The target was the regulatory protein RecX from Planctomycetota, or possibly one domain of it. The site was a mostly helical surface, with exposed hydrophobic side chains flanked by charged ones, and the binder was a nanobody. All structures and changes in binding described here were computed, not measured.

Target sequence: MSQNRSAHQDRIIKNYYKNRDAIGVQKAMESVTELYFAEGKKRETLWKRLCSHLEKAGFSEAQIKHLREQDDPALVAEALNKFA

Starting nanobody: EVQLVESGGGLVQAGGSLRLFCAASGFALSDFLVAWLRQAPGKRREWVAYITKSGTTEYADSVRDRFTISRDNAKNTVSLQMNSLKPEDTAIYFCAALALRWSPVRGRLELSVHWGQGTQVTVSS

Predicted starting complex, target first:
Amino acid sequence: MSQNRSAHQDRIIKNYYKNRDAIGVQKAMESVTELYFAEGKKRETLWKRLCSHLEKAGFSEAQIKHLREQDDPALVAEALNKFA
Amino acid sequence: EVQLVESGGGLVQAGGSLRLFCAASGFALSDFLVAWLRQAPGKRREWVAYITKSGTTEYADSVRDRFTISRDNAKNTVSLQMNSLKPEDTAIYFCAALALRWSPVRGRLELSVHWGQGTQVTVSS
Repeated sequence: MSQNRSAHQDRIIKNYYKNRDAIGVQKAMESVTELYFAEGKKRETLWKRLCSHLEKAGFSEAQIKHLREQDDPALVAEALNKFA
Repeated sequence: EVQLVESGGGLVQAGGSLRLFCAASGFALSDFLVAWLRQAPGKRREWVAYITKSGTTEYADSVRDRFTISRDNAKNTVSLQMNSLKPEDTAIYFCAALALRWSPVRGRLELSVHWGQGTQVTVSS
């Protein structure tokens, strides 16, 4: 049975976007999309920014290090999905 | 129907200019990073420029200072102004729209990607 939208889900969505960590998540999401295309030195600069955004979003240093080492925007997207 | 369509390609002499357009129907480009990529015969597709949702732009070194990407959210388009064109700019140019978006139906963030079909740019010497 697929999950249906509920008042609980609406509240989760609202809370996801309301707090300080939501700003970090939004900027991380934008950085992930840029990472799809960025190469070379620009990619390195972008990773530094993305790591900062992930830290502000509440990711641990170990999680951030692992994601940086993998260098794969799809893995960051999956991590963002699991984080909430 | 959701579509992303390129236009503005054609034949131009070296040193000339062209303006490409990337137009969306069925969804709002304002929610997406939009990129231009190109593929020359026998070569792999390479990125050219992108413009983020917030308006930040980036360019490949080979086109920096000659190409300008811009966004017109009111027209639901992104354009690529190509000046000082060289024969090595000859390629099929594609636009792509990319976003991580919350899906209320699935209860998760999803990577949404839309590709155009491409427009040919040919630069003659």

Numbering runs sequentially along each chain, not by an antibody scheme. At the start, the nanobody's Leu33, Ala35, Leu37, Trp47 and Leu98 surrounded target Phe37. CDR2 met target Glu34, while CDR3 reached across to target Met29, Ala77 and Asn81.

The first design was p.Asp31Asn + p.Leu100Val. Asp31 in CDR1 had no lasting contact with the target, while Leu100 in CDR3 lay against target Met29, Val32 and Ala77. The pair was expected to enhance affinity, and both mutations were carried forward. Val100 kept the same partners, Asn31 stayed out of contact, and binder Leu109 gained target Ala84. The shorter valine may have let the loop settle better, though the loss of aspartate's charge could also have contributed.

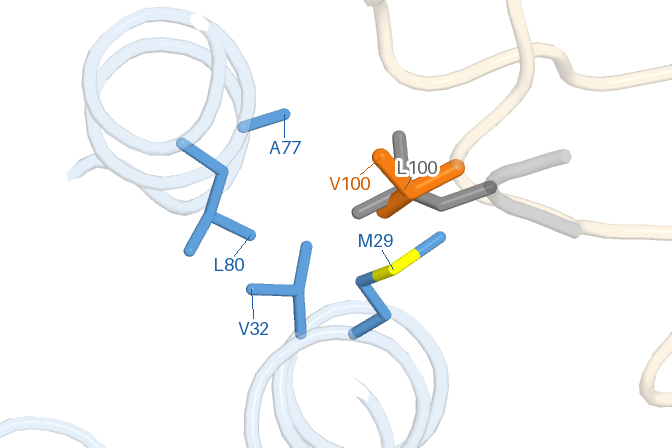
The p.Leu100Val mutation, with the old side chain in gray, the new one in orange, and target Met29, Val32, Ala77 and Leu80 in blue. Only one of the repeated predictions is pictured each time, with dashes for its possible hydrogen bonds; the text counts only contacts that most of the models share.

Next came p.Ala99Ser + p.Leu109Gly, both in CDR3. Ala99 only grazed target Thr33, whereas Leu109 rested on target Leu80, Asn81 and Ala84, with a backbone hydrogen bond to Asn81. This design scored far below the best design so far. It could not be placed reliably on the target, but glycine probably removed useful hydrophobic surface and loosened the loop.

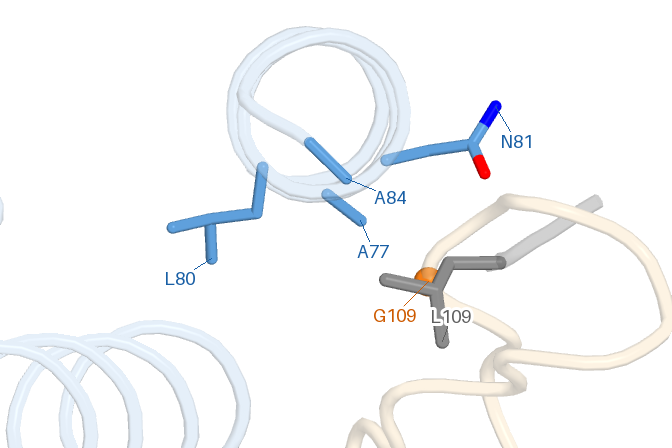
The p.Leu109Gly mutation beside target Ala77, Leu80, Asn81 and Ala84.

In p.Leu98Phe + p.Arg108His, CDR3 changed at a leucine touching target Thr33, Tyr36 and Phe37, and at an arginine that formed a salt bridge with target Glu78 and touched Asn81. The result was a much poorer predicted binder, with no dependable binding geometry. Crowding by the phenyl ring and loss of the salt bridge were both plausible causes.

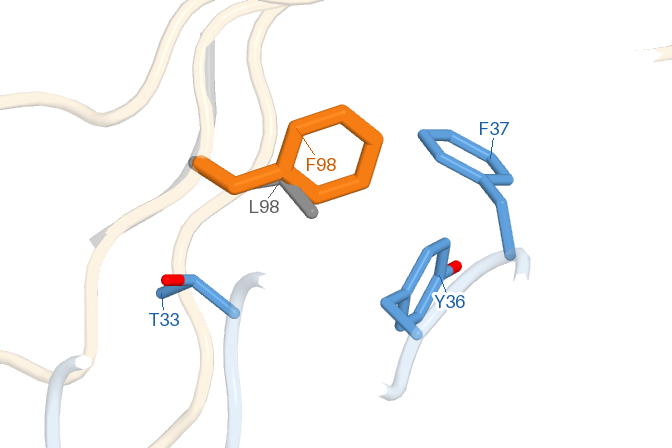
The p.Leu98Phe variant laid onto the earlier pose, with target Thr33, Tyr36 and Phe37.

The design p.Leu33Pro + p.Val100Thr altered a CDR1 contact with target Thr33 and Glu34, along with the valine over target Met29, Val32 and Ala77. It was expected to reduce affinity sharply, and no convincing complex emerged. Proline may have distorted the CDR1 backbone, while threonine, although shaped like valine, would have brought a hydroxyl to a nonpolar patch.

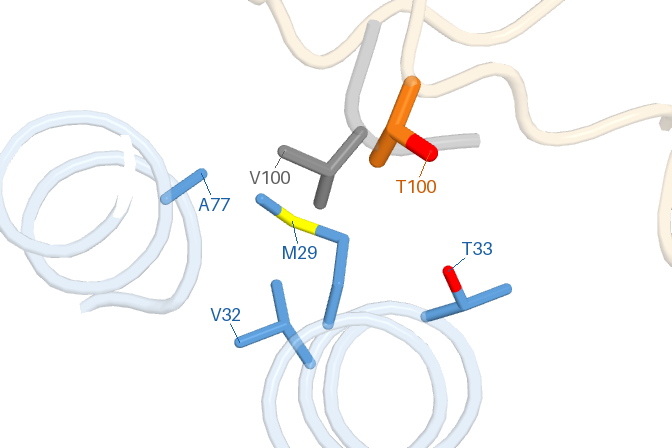
The p.Val100Thr mutation among target Met29, Val32, Thr33 and Ala77.

With p.Tyr50Ser + p.Val100Ala, the same valine changed alongside CDR2's Tyr50, which leaned on target Glu34 and hydrogen-bonded to it. This was expected to be a far weaker binder. Ser50 made no stable contact, and Ala100 reached only target Met29. Despite some gains elsewhere, binder Arg108 lost its salt bridge and Leu109 lost packing against target Leu80 and Asn81. Both replacements were probably too short to fill the vacated space.

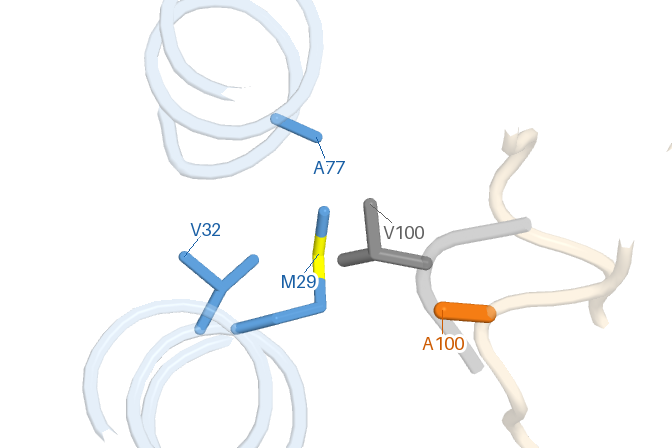
The p.Val100Ala mutation facing target Met29, Val32 and Ala77.

The pair p.Ser54Gly + p.Leu98Phe involved a CDR2 serine with no regular target partner and the leucine against target Thr33, Tyr36 and Phe37. It scored far below the best design so far, and its placement was uncertain. Phe98 had now accompanied two large losses, suggesting that a rigid ring fitted badly beside the target's aromatics, although glycine could have had its own cost.

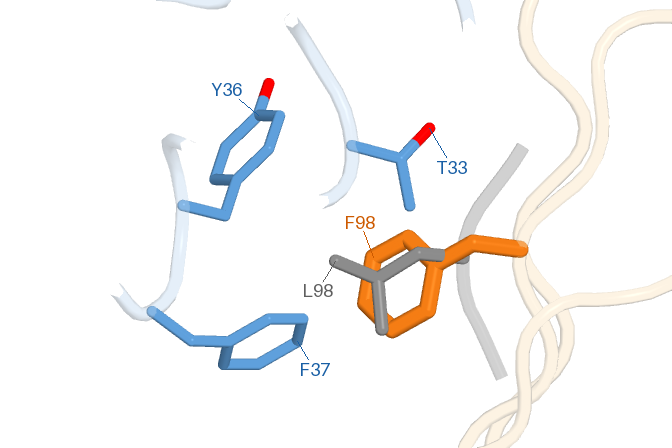
The p.Leu98Phe mutation next to target Thr33, Tyr36 and Phe37.

In CDR2, p.Tyr50Lys + p.Thr52Arg replaced two residues that both touched target Glu34. The design was a poorer predicted binder. Each new side chain formed a salt bridge with Glu34, and Lys50 touched target Phe37, but both also came near target Lys42. The nanobody shifted, and its Leu33 lost target Thr33 and Glu34. Repulsion from Lys42 and disturbed packing may have outweighed the new ion pairs.

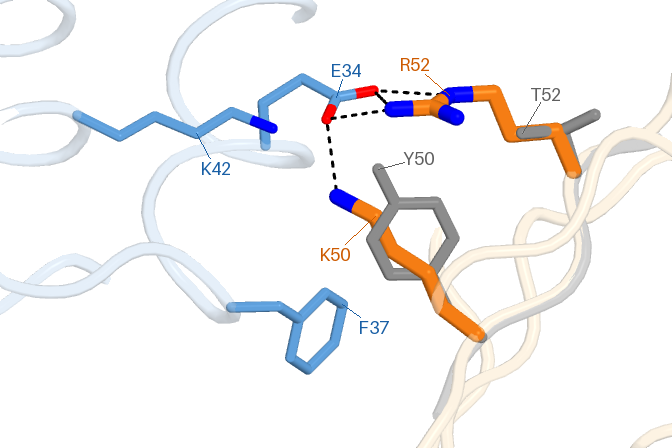
The p.Tyr50Lys + p.Thr52Arg mutations with target Glu34, Phe37 and Lys42, the old binder laid onto the new pose.

Then came p.Ala35Trp + p.Arg108His, at the CDR1 alanine touching target Phe37 and the arginine paired with target Glu78. Predicted affinity was about unchanged, and the mutations were not kept. Trp35 spread over target Glu34, Phe37 and Ala38 and hydrogen-bonded to the backbone of Thr33, while His108 touched target Asn81 without the salt bridge. A gain at one position may have offset a loss at the other.

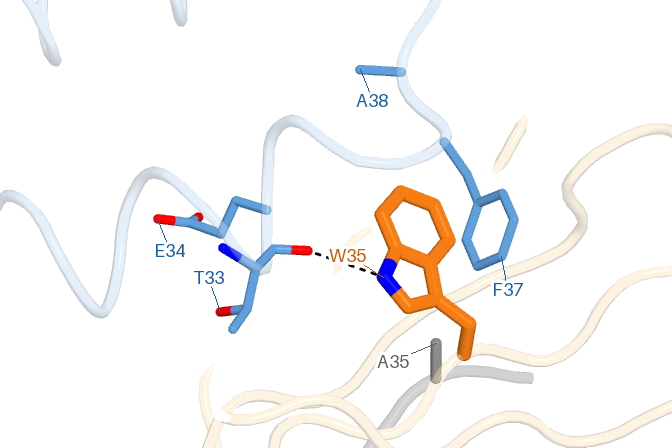
The p.Ala35Trp mutation with target Thr33, Glu34, Phe37 and Ala38.

The CDR3 design p.Leu98Ala + p.Arg101Gln changed the leucine against target Thr33, Tyr36 and Phe37, and an arginine with no persistent contact. It scored above the best design so far and took its place. Ala98 retained Thr33 and Phe37, Gln101 remained out of contact, and binder Leu111 gained target Pro73. Less bulk at 98 may have helped CDR3 seat itself, consistent with the phenylalanine results, but its effect could not be separated from removing the charge at 101.

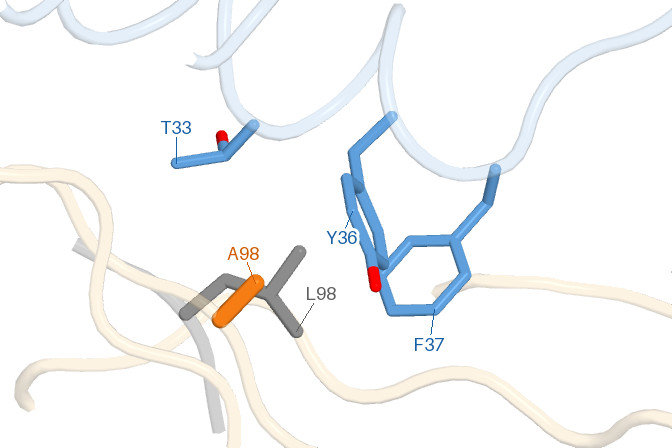
The p.Leu98Ala mutation beside target Thr33, Tyr36 and Phe37.

On that background, p.Ala35Tyr + p.Leu109Thr replaced the alanine at target Phe37 and the leucine on target Leu80 and Ala84. A much weaker binder was predicted, without a well-defined complex. Since position 35 had accommodated tryptophan, the short, polar threonine seemed the likelier cause, though tyrosine need not fit as tryptophan did.

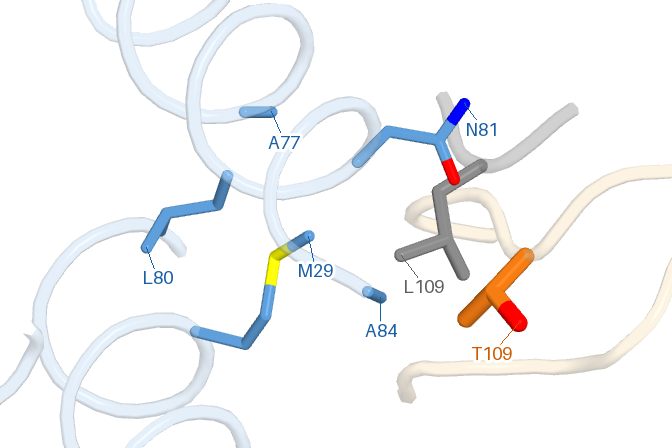
The p.Leu109Thr mutation near target Met29, Ala77, Leu80, Asn81 and Ala84.

In p.Val100Trp + p.Leu109Lys, that leucine changed together with the valine over target Met29, Val32 and Ala77. The design scored about level with the best design so far and was not adopted. Trp100 kept those partners, added target Leu80, and hydrogen-bonded to Thr33 and the Met29 backbone. Lys109 lay against Met29 and preserved the backbone bond to target Asn81, its long aliphatic stem perhaps standing in for leucine. Binder Ala98 and Leu111 lost some earlier contacts, which may have cancelled the gains.

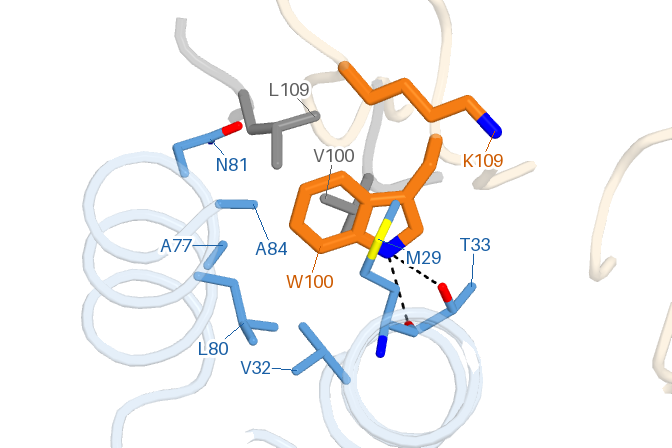
The p.Val100Trp + p.Leu109Lys mutations with target Met29, Val32, Thr33, Ala77, Leu80, Asn81 and Ala84.

The design p.Ala98Tyr + p.Arg108Tyr substituted the alanine touching target Thr33 and Phe37 and the arginine bridging to target Glu78. It was expected to reduce affinity greatly. Tyr98 touched only Phe37, and Tyr108 only target Asn81. The nanobody moved, gaining a salt bridge from its Lys53 to target Glu30, but its Leu37 and Ala96 left Phe37 and its Arg44 lost a salt bridge to target Glu39. A ring at 98 probably pushed it out of position.

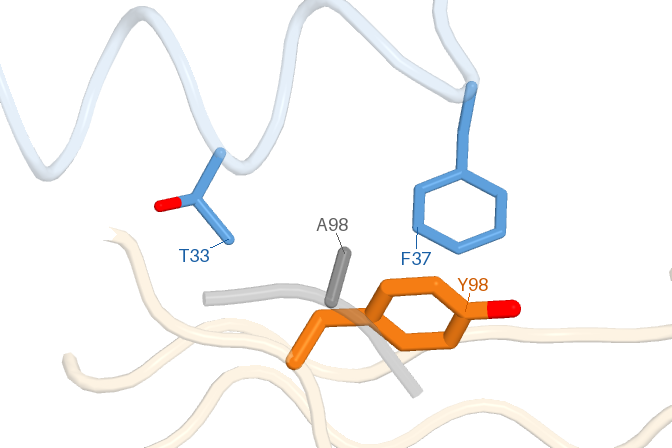
The p.Ala98Tyr mutation with target Thr33 and Phe37.

Next, p.Ala96Phe + p.Leu109Tyr changed a CDR3 alanine contacting target Phe37 and the leucine on target Leu80 and Ala84. This was a far poorer predicted binder. Its position was too uncertain for contacts to explain the loss, although either ring might have been too bulky for its site.

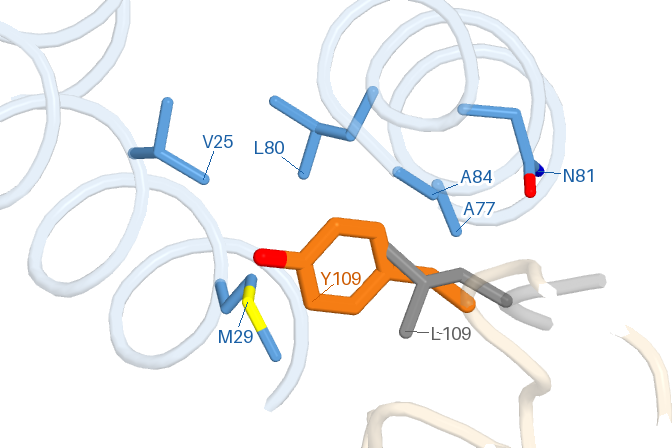
The p.Leu109Tyr variant laid onto the earlier pose, with target Val25, Met29, Ala77, Leu80, Asn81 and Ala84.

In CDR1, p.Leu33Arg + p.Ala35Leu replaced two neighbors of target Phe37, of which Leu33 also touched target Thr33 and Glu34. The design scored far below the best design so far and had no trustworthy docked arrangement. Introducing a charge and a branched side chain together may have disrupted the nonpolar enclosure of Phe37.

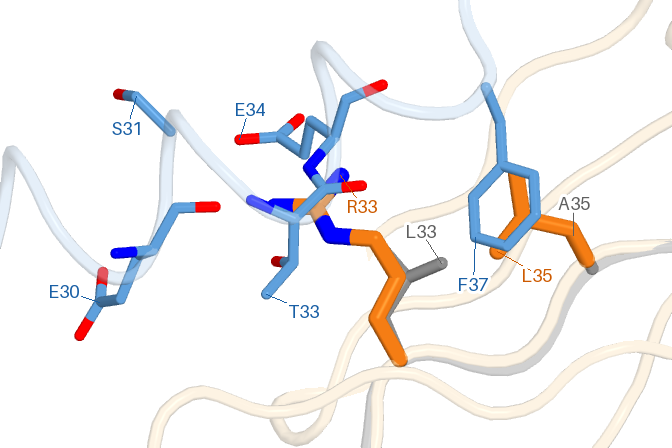
The p.Leu33Arg + p.Ala35Leu variant laid onto the earlier pose, with target Glu30, Ser31, Thr33, Glu34 and Phe37.

With p.Ala96Val + p.Arg108Asn, the affected contacts were alanine's with target Phe37 and arginine's with target Glu78. The nanobody was expected to be a much weaker binder. Val96 still touched Phe37, but binder Trp115 no longer did, and Asn108 merely brushed target Asn81. Binder Ala98 and Leu111 also lost target Thr33 and Val32, respectively. Extra bulk at 96 may have held the surfaces apart, compounding the missing salt bridge.

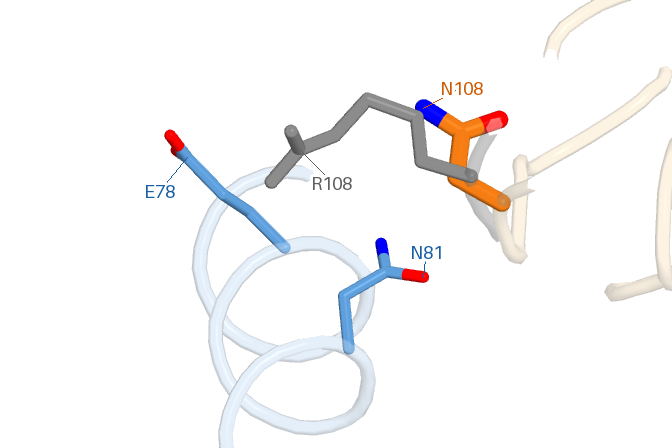
The p.Arg108Asn mutation near target Glu78 and Asn81.

The pair p.Arg108Tyr + p.Leu111Tyr changed the same arginine and a CDR3 leucine nestled among target Val32, Tyr36, Pro73 and Ala74. It was expected to reduce affinity substantially. Tyr108 touched target Asn81 instead of Glu78, Tyr111 kept only Tyr36, and binder Val100 lost target Ala77. Besides the cost of the lost ion pair, tyrosine apparently could not occupy the recess that suited leucine.

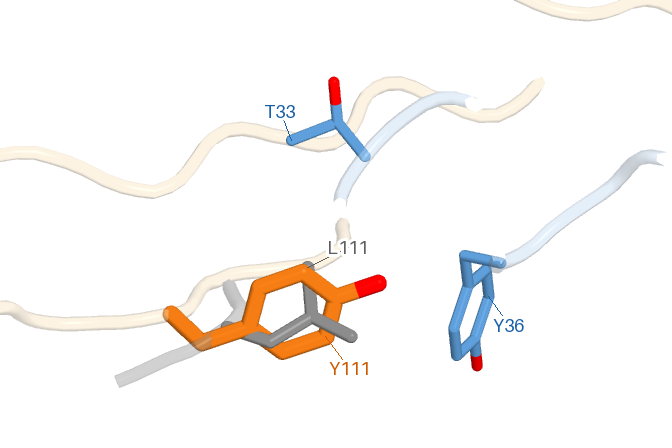
The p.Leu111Tyr mutation with target Thr33 and Tyr36, the old binder laid onto the new pose.

In p.Val100Gln + p.Arg108Thr, polar residues replaced the valine on target Met29, Val32 and Ala77 and the arginine at target Glu78. The design scored far below the best design so far. Gln100 hydrogen-bonded to target Thr33 but retained only Met29 of its old partners, Thr108 touched target Asn81, and binder Leu111 lost target Val32 and Pro73. The hydrogen bond probably could not repay the lost hydrophobic contact and salt bridge.

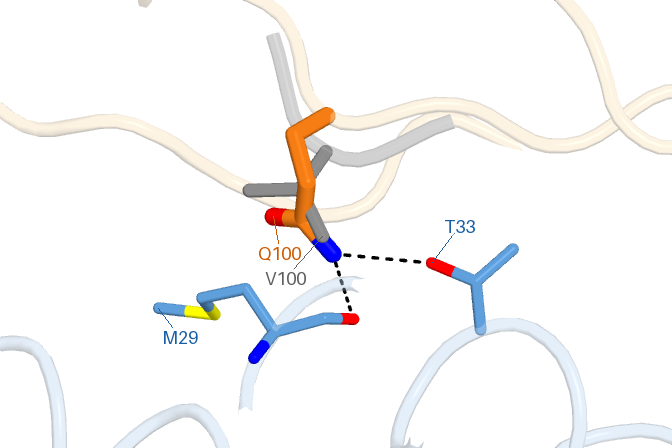
The p.Val100Gln mutation with target Met29 and Thr33, the old binder laid onto the new pose.

The best design overall carried p.Asp31Asn + p.Leu98Ala + p.Leu100Val + p.Arg101Gln. It was a far better predicted binder than the starting nanobody, although its interface was modelled with only moderate confidence.

Final nanobody: EVQLVESGGGLVQAGGSLRLFCAASGFALSNFLVAWLRQAPGKRREWVAYITKSGTTEYADSVRDRFTISRDNAKNTVSLQMNSLKPEDTAIYFCAAAAVQWSPVRGRLELSVHWGQGTQVTVSS

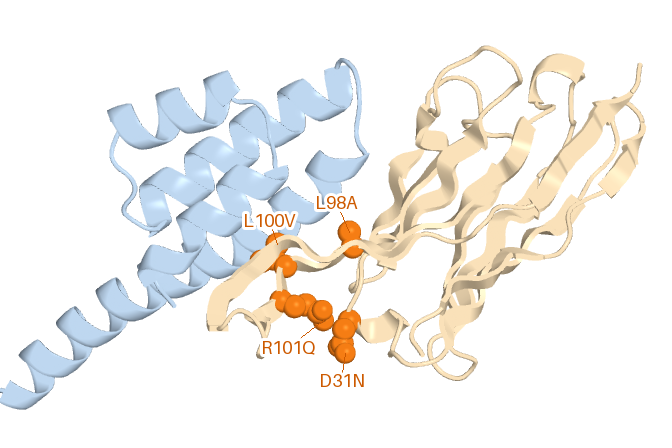
The whole final complex, with the target in pale blue, the nanobody in pale orange, and side chains that differ from the start as orange spheres.

The predictions favored a binder that enclosed target Phe37 without crowding it, using Leu33, Ala35, Ala96 and Ala98 together with framework Leu37, Trp47 and Trp115. Alanine fared best at 96 and 98, whereas 35 had room for tryptophan in one pairing. Further along CDR3, they favored aliphatic side chains: Val100 on target Met29, Val32 and Ala77, Leu109 on target Leu80 and Ala84 with its backbone bond to Asn81, and Leu111 between target Tyr36 and Pro73. Binder Trp100 and Lys109 were tolerated together, without benefit.

Around that core, the favored design paired binder Tyr50 with target Glu34, and binder Arg44, Glu58 and Arg108 with target Glu39, Lys42 and Glu78, respectively. Every design lacking Arg108 scored far lower except the one with Trp35. Because mutations always came in pairs, these preferences remained inferences, but the predictions argued against aromatics at binder positions 96, 98, 109 and 111, proline or arginine at 33, alanine or polar residues such as threonine and glutamine at 100, glycine or threonine at 109, and positive charges at 50 and 52 beside target Lys42.